Scientist: What surface of the target does this nanobody cover?

Colleague: Mainly a strand and an acidic loop near the N-terminus of a RidA family protein from Actinomycetes. All structures and binding outcomes here are computed predictions, with nothing measured in an assay.

Scientist: Here are the sequences, each numbered sequentially along its chain.

Target: MPEYIISEDLPEPAGPYSHVVRAGSMVWTAGFGPADPATGEIPDGIEAQTEATIDNVERALRAVSLGLGDVVKVTAHLQHLHEHFAPFNEVYARRFTGSRPVRTTVGSDLMNILVELDVVAAAPK

Starting nanobody: QVQLQESGGGLVQAGGSLRLSCAASGRTDSIGSMGWFRQAPGKEREFVAAIGWRKGRTYDADSVKGRFAISRDNAKNTVYLQMNSLKPEDTAVYYCAAHVESGIYLNPGGYDYWGQGTQVTVSS

How do they meet?

Colleague: The binder's CDR3 runs along target P2 to I6, with I104 and L106 pairing backbone to backbone with I6 and Y4. In CDR2, R54 through R57 hydrogen-bond to target E8 through backbone contacts, while R54 and K55 form salt bridges with target D9. Framework K65 pairs with target E12. This design is the baseline until a round improves on it.

Scientist: Assume G to N at binder position 52 is introduced. Is binding predicted to drop?

Colleague: Yes, sharply, and no reliable bound arrangement emerges. G52, in CDR2, only grazes target E8. Glycine has no side chain, so asparagine may crowd the loop.

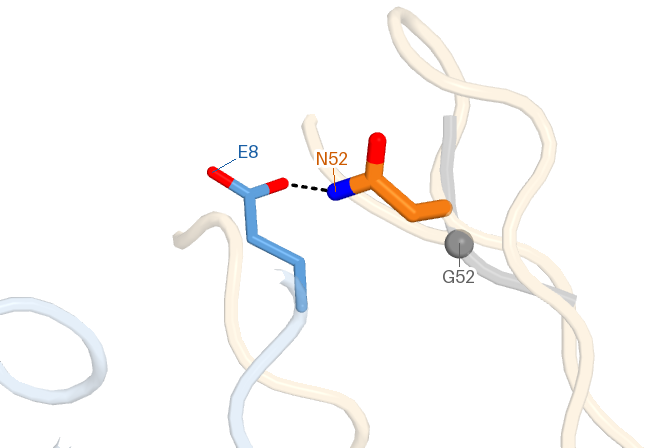
G to N at position 52 near target E8, with the old side chain gray, the new one orange and target residues blue. Dashes in these pictures mark polar contacts in a single prediction; the text goes by what most predictions agree on, which may be fewer bonds.

Scientist: Take G to L at position 56, Y to D at 105, L to V at 106 and N to H at 107. Would that variant lose grip?

Colleague: Yes, its predicted grip loosens greatly, and its placement is uncertain. These replacements disturb both the E8 loop contact and the strand pairing. D105 could also repel target E3, but no single cause can be separated out.

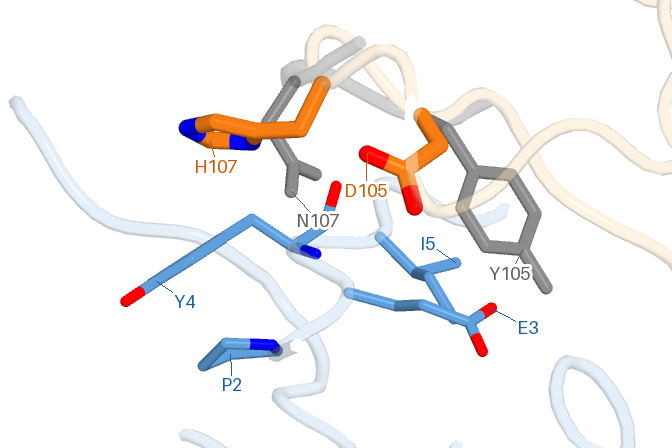
Y to D at position 105 and N to H at 107, with target P2, E3, Y4 and I5.

Scientist: In what direction, if any, would N to Q at position 107 move binding?

Colleague: Predicted binding stays about level. N107 hydrogen-bonds to the backbone of target P2 and Y4. The longer amide keeps the Y4 bond and still rests against E3 and Y4. Binder R57 loses its E8 bond, while E101 and G103 gain contacts with target V64 and A63, perhaps compensating. The baseline stays.

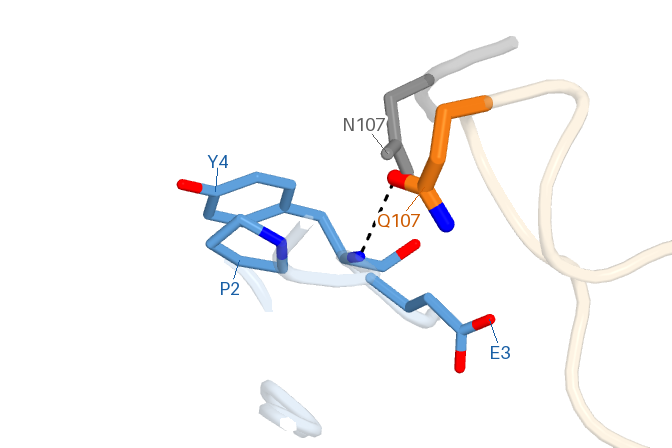
N to Q at position 107, with target P2, E3 and Y4.

Scientist: Assume G to N at position 52, W to K at 53, Y to M at 105 and N to Y at 107. Is binding predicted to drop?

Colleague: Yes, steeply, with no dependable complex. N52 does comparable harm alone, so we learn little about replacing W53, which skims target E8, or the CDR3 residues along the strand.

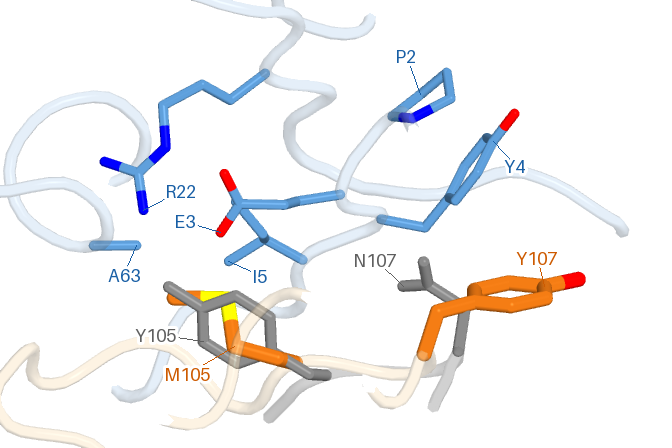
Y to M at position 105 and N to Y at 107, with target P2, E3, Y4 and I5.

Scientist: With G to A at position 32, R to D at 57, E to Q at 101 and G to Y at 109, would the binder lose grip?

Colleague: Yes, its predicted grip loosens. R57 contacts target E8 and the L10 backbone, whereas D57 puts negative charge near E8 and E12. The K55 and K65 salt bridges also vanish. Y109 gains contact with target M1, while A32 and Q101 contribute little directly. Repulsion is a plausible cause, though it isn't isolated.

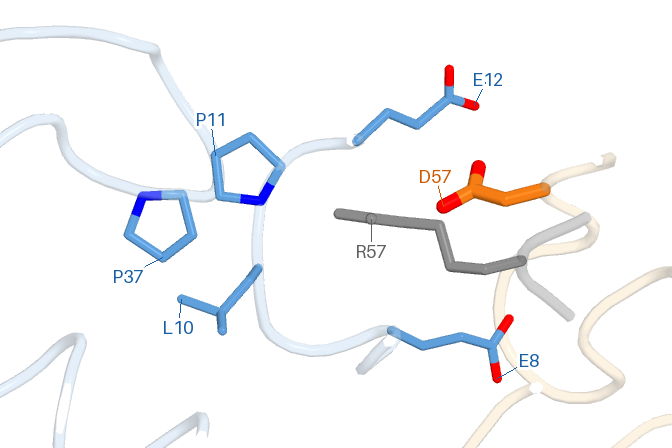
R to D at position 57, with target E8, L10 and E12.

Scientist: Which way, if any, would S to K at position 102 move binding?

Colleague: Neither way appreciably, in the prediction. S102, in CDR3, brushes R62 and A63 on a target helix. The longer lysine settles against A63, and binder I104 gains contact with E8, without evident benefit. It isn't kept from this round.

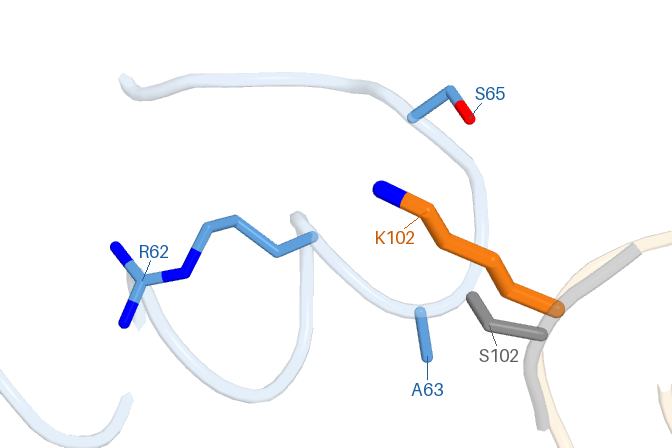
S to K at position 102, with target R62, A63 and S65.

Scientist: Assume L to Y at position 106. Is binding predicted to drop?

Colleague: Yes, by a lot, and the binder cannot be placed with confidence. L106 pairs with the target's Y4 backbone and nestles against Y4 and I6. A rigid, hydroxyl-bearing ring probably doesn't fit there.

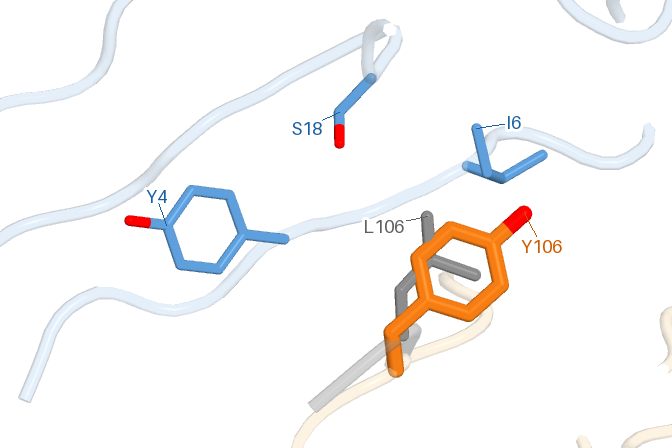
L to Y at position 106, with target Y4, I6 and S18.

Scientist: Would a variant with G to L at position 52, R to Q at 54, G to P at 103 and I to V at 104 lose grip?

Colleague: Yes, its predicted grip is far looser, with no trustworthy binding geometry. L52 adds bulk, Q54 removes a charge that pairs with target D9, and P103 constrains the backbone beside position 104, the partner of target I6. Any of the replacements could contribute.

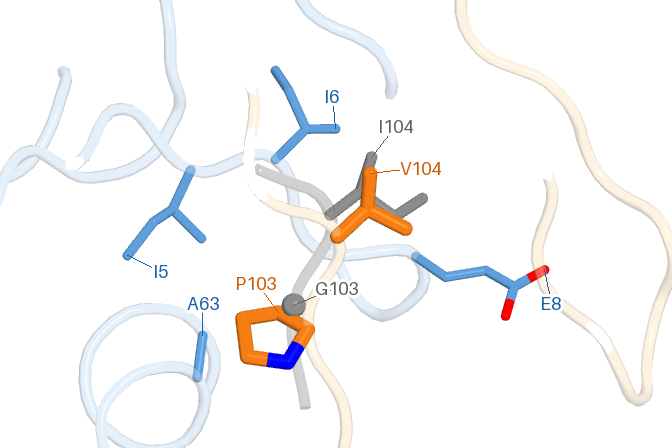
I to V at position 104 and G to P at 103, with target I5, I6, E8 and A63.

Scientist: In what direction, if any, would Y to R at position 105 move binding?

Colleague: Upward, by prediction, making this the new baseline. Y105 lies against target E3 and I5. Arginine keeps the I5 contact and adds a salt bridge to E3, its long stem and charged tip suiting both neighbours. That apparently outweighs like charges nearby, R105 with target R22 and binder E101 with target E3.

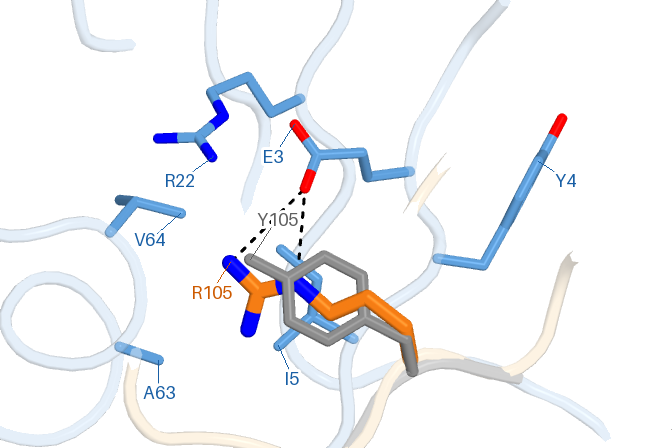
Y to R at position 105, with target E3, I5 and R22.

Scientist: Assume S to A at position 33. Is binding predicted to drop?

Colleague: No, it's predicted to stay about level. Neither residue at this CDR1 position holds a steady target contact, so the hydroxyl seems dispensable. The baseline is unchanged.

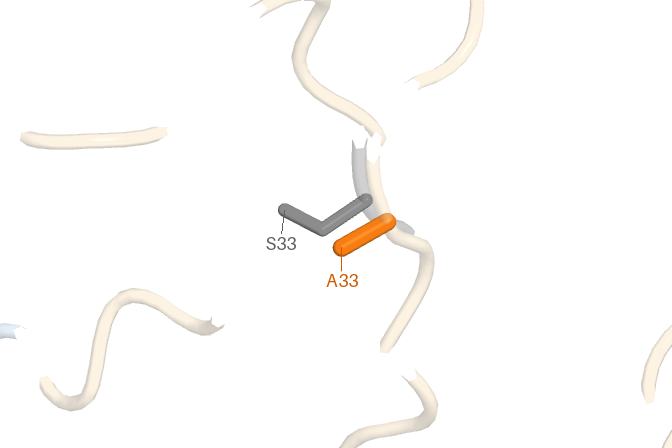
S to A at position 33, with no target residue close enough to draw.

Scientist: If the variant with K to D at position 55 were made, would it lose grip?

Colleague: Yes, the predicted loss is large, and the bound position becomes uncertain. K55 lies against target E8 and forms a salt bridge with D9. Aspartate likely turns that attraction into repulsion.

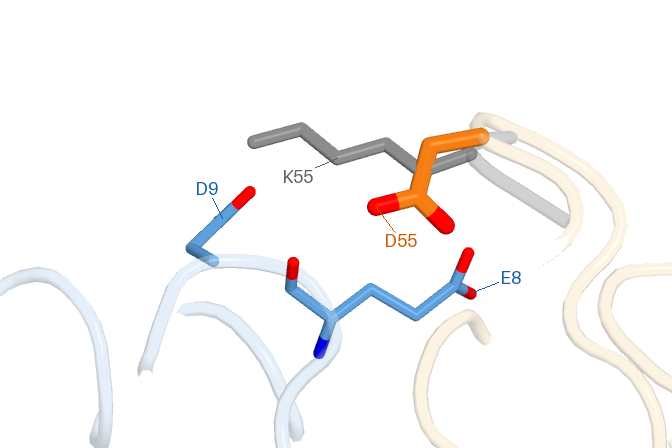
K to D at position 55, with target E8 and D9.

Scientist: Which way would Y to K at position 59, H to R at 99, S to W at 102 and N to F at 107 move binding?

Colleague: Far downward, as modelled, with no convincing complex. The first three positions touch the target only lightly in the baseline. Phenylalanine cannot make N107's side-chain hydrogen bonds, which may matter, but the effects are entangled.

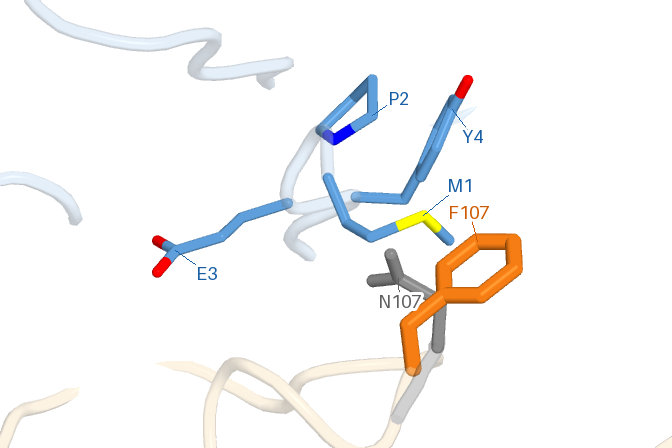
N to F at position 107, with target M1, P2, E3 and Y4.

Scientist: Assume N to H at position 107, on its own. Is binding predicted to drop?

Colleague: Yes, it's predicted to drop. Histidine still leans on target Y4 but loses the bonds to the P2 and Y4 backbone. Since glutamine keeps the Y4 bond and holds level, an amide able to reach that backbone seems to matter.

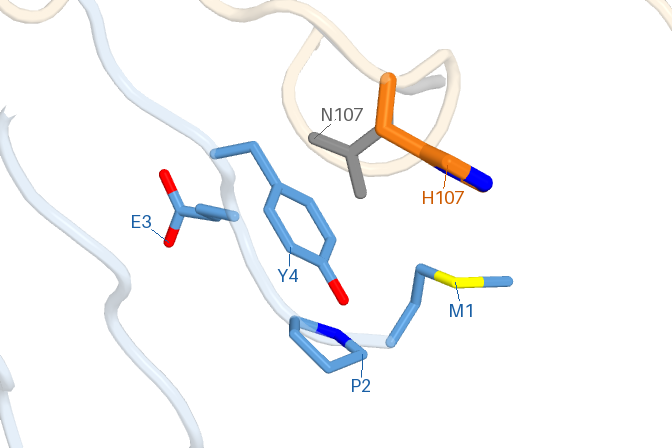
N to H at position 107, with target M1, P2, E3 and Y4.

Scientist: Would the variant with K to Y at position 55 lose grip?

Colleague: Yes, its predicted grip loosens, though less than with aspartate. Tyrosine preserves the target E8 contacts but trades the D9 salt bridge for a hydrogen bond. Positive over neutral over negative suggests that charge counts here.

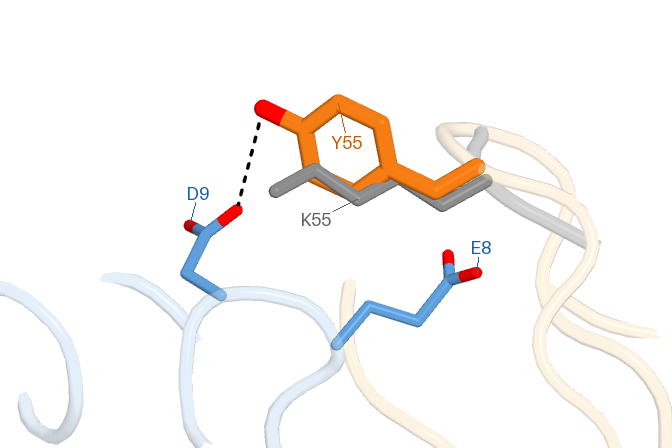
K to Y at position 55, with target E8 and D9.

Scientist: In what direction, if any, would E to F at position 101 move binding?

Colleague: Downward, according to the prediction. In this baseline, binder E101 sits near target E3 and forms a salt bridge with target R22. Phenylalanine makes no lasting contact. Losing the bridge may cost more than relieving the repulsion gains.

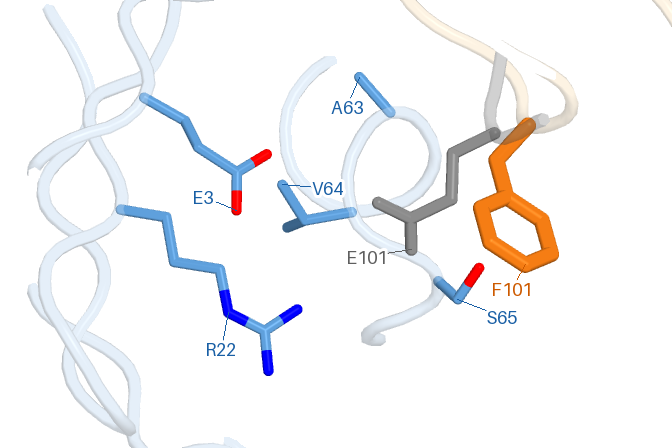
E to F at position 101, with target E3, R22, A63 and V64.

Scientist: Assume G to H at position 52. Is binding predicted to drop?

Colleague: Yes, though less than with asparagine. Histidine presses against target E8, but binder R54 and K55 lose their backbone bonds to it, and R54 loses its D9 salt bridge. A side chain here seems to displace more useful neighbours.

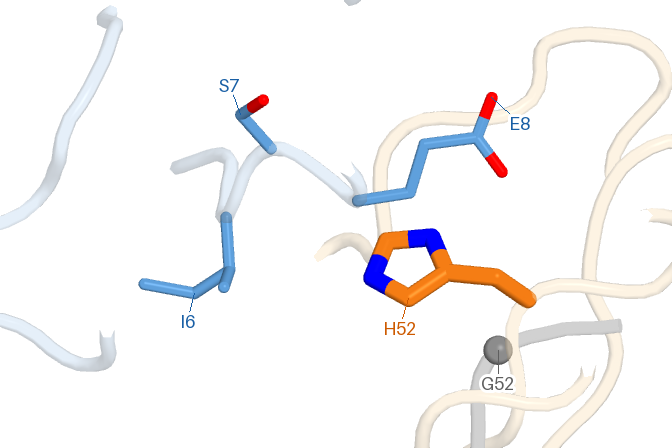
G to H at position 52, with target I6, S7 and E8.

Scientist: Would a variant with S to A at position 33, R to V at 57, V to G at 100 and S to K at 102 lose grip?

Colleague: No, its predicted grip tightens, and it becomes the baseline. V57 keeps arginine's target E8 contacts while dropping the L10 bond. K102 rests on target A63, and neither A33 nor G100 makes steady contact. Binder E101 loses both its E3 repulsion and its R22 bridge, so that bridge is evidently not essential. The contacts don't clearly explain the gain. A33 and K102 are each neutral alone, and no replacement can take sole credit.

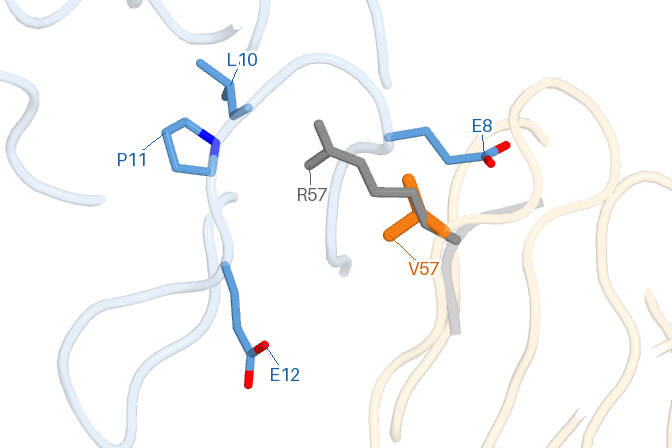
R to V at position 57, with target E8, L10, P11 and E12.

Scientist: Which design is best overall?

Colleague: That one, carrying A33, V57, G100, K102 and R105. Its predicted binding is far better than the starting design's, and its interface is modelled with confidence.

Final nanobody: QVQLQESGGGLVQAGGSLRLSCAASGRTDSIGAMGWFRQAPGKEREFVAAIGWRKGVTYDADSVKGRFAISRDNAKNTVYLQMNSLKPEDTAVYYCAAHGEKGIRLNPGGYDYWGQGTQVTVSS

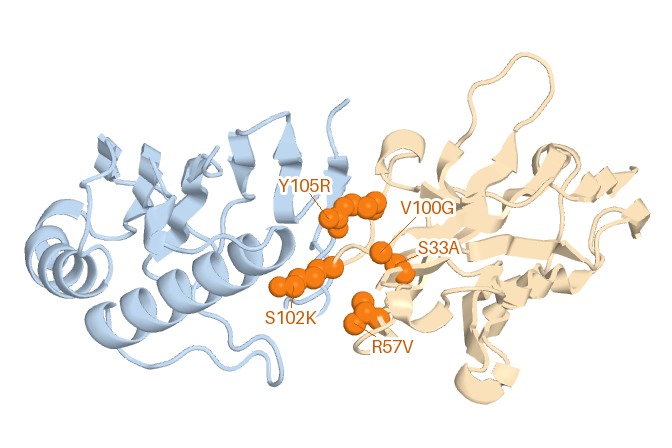
The final complex, with the target pale blue, the binder pale orange and side chains that differ from the start as orange spheres.

Scientist: So what does this target want from a binder?

Colleague: The predictions favor CDR3 pairing with the target strand through positions 104 and 106. Leucine suits 106, against target Y4 and I6. Arginine at 105 serves both E3 and I5, and an amide at 107 reaches the target backbone.

At the acidic loop, they favor glycine at binder position 52, leaving 54 through 57 free to hold target E8, and positive charge at 55 facing D9. R54 and K65 keep their salt bridges to D9 and E12 in the final design, while 57 can be an uncharged valine. They argue against added bulk at 52, tyrosine at 106, histidine at 107, phenylalanine at 101, and negative charge at 55 and probably at 57.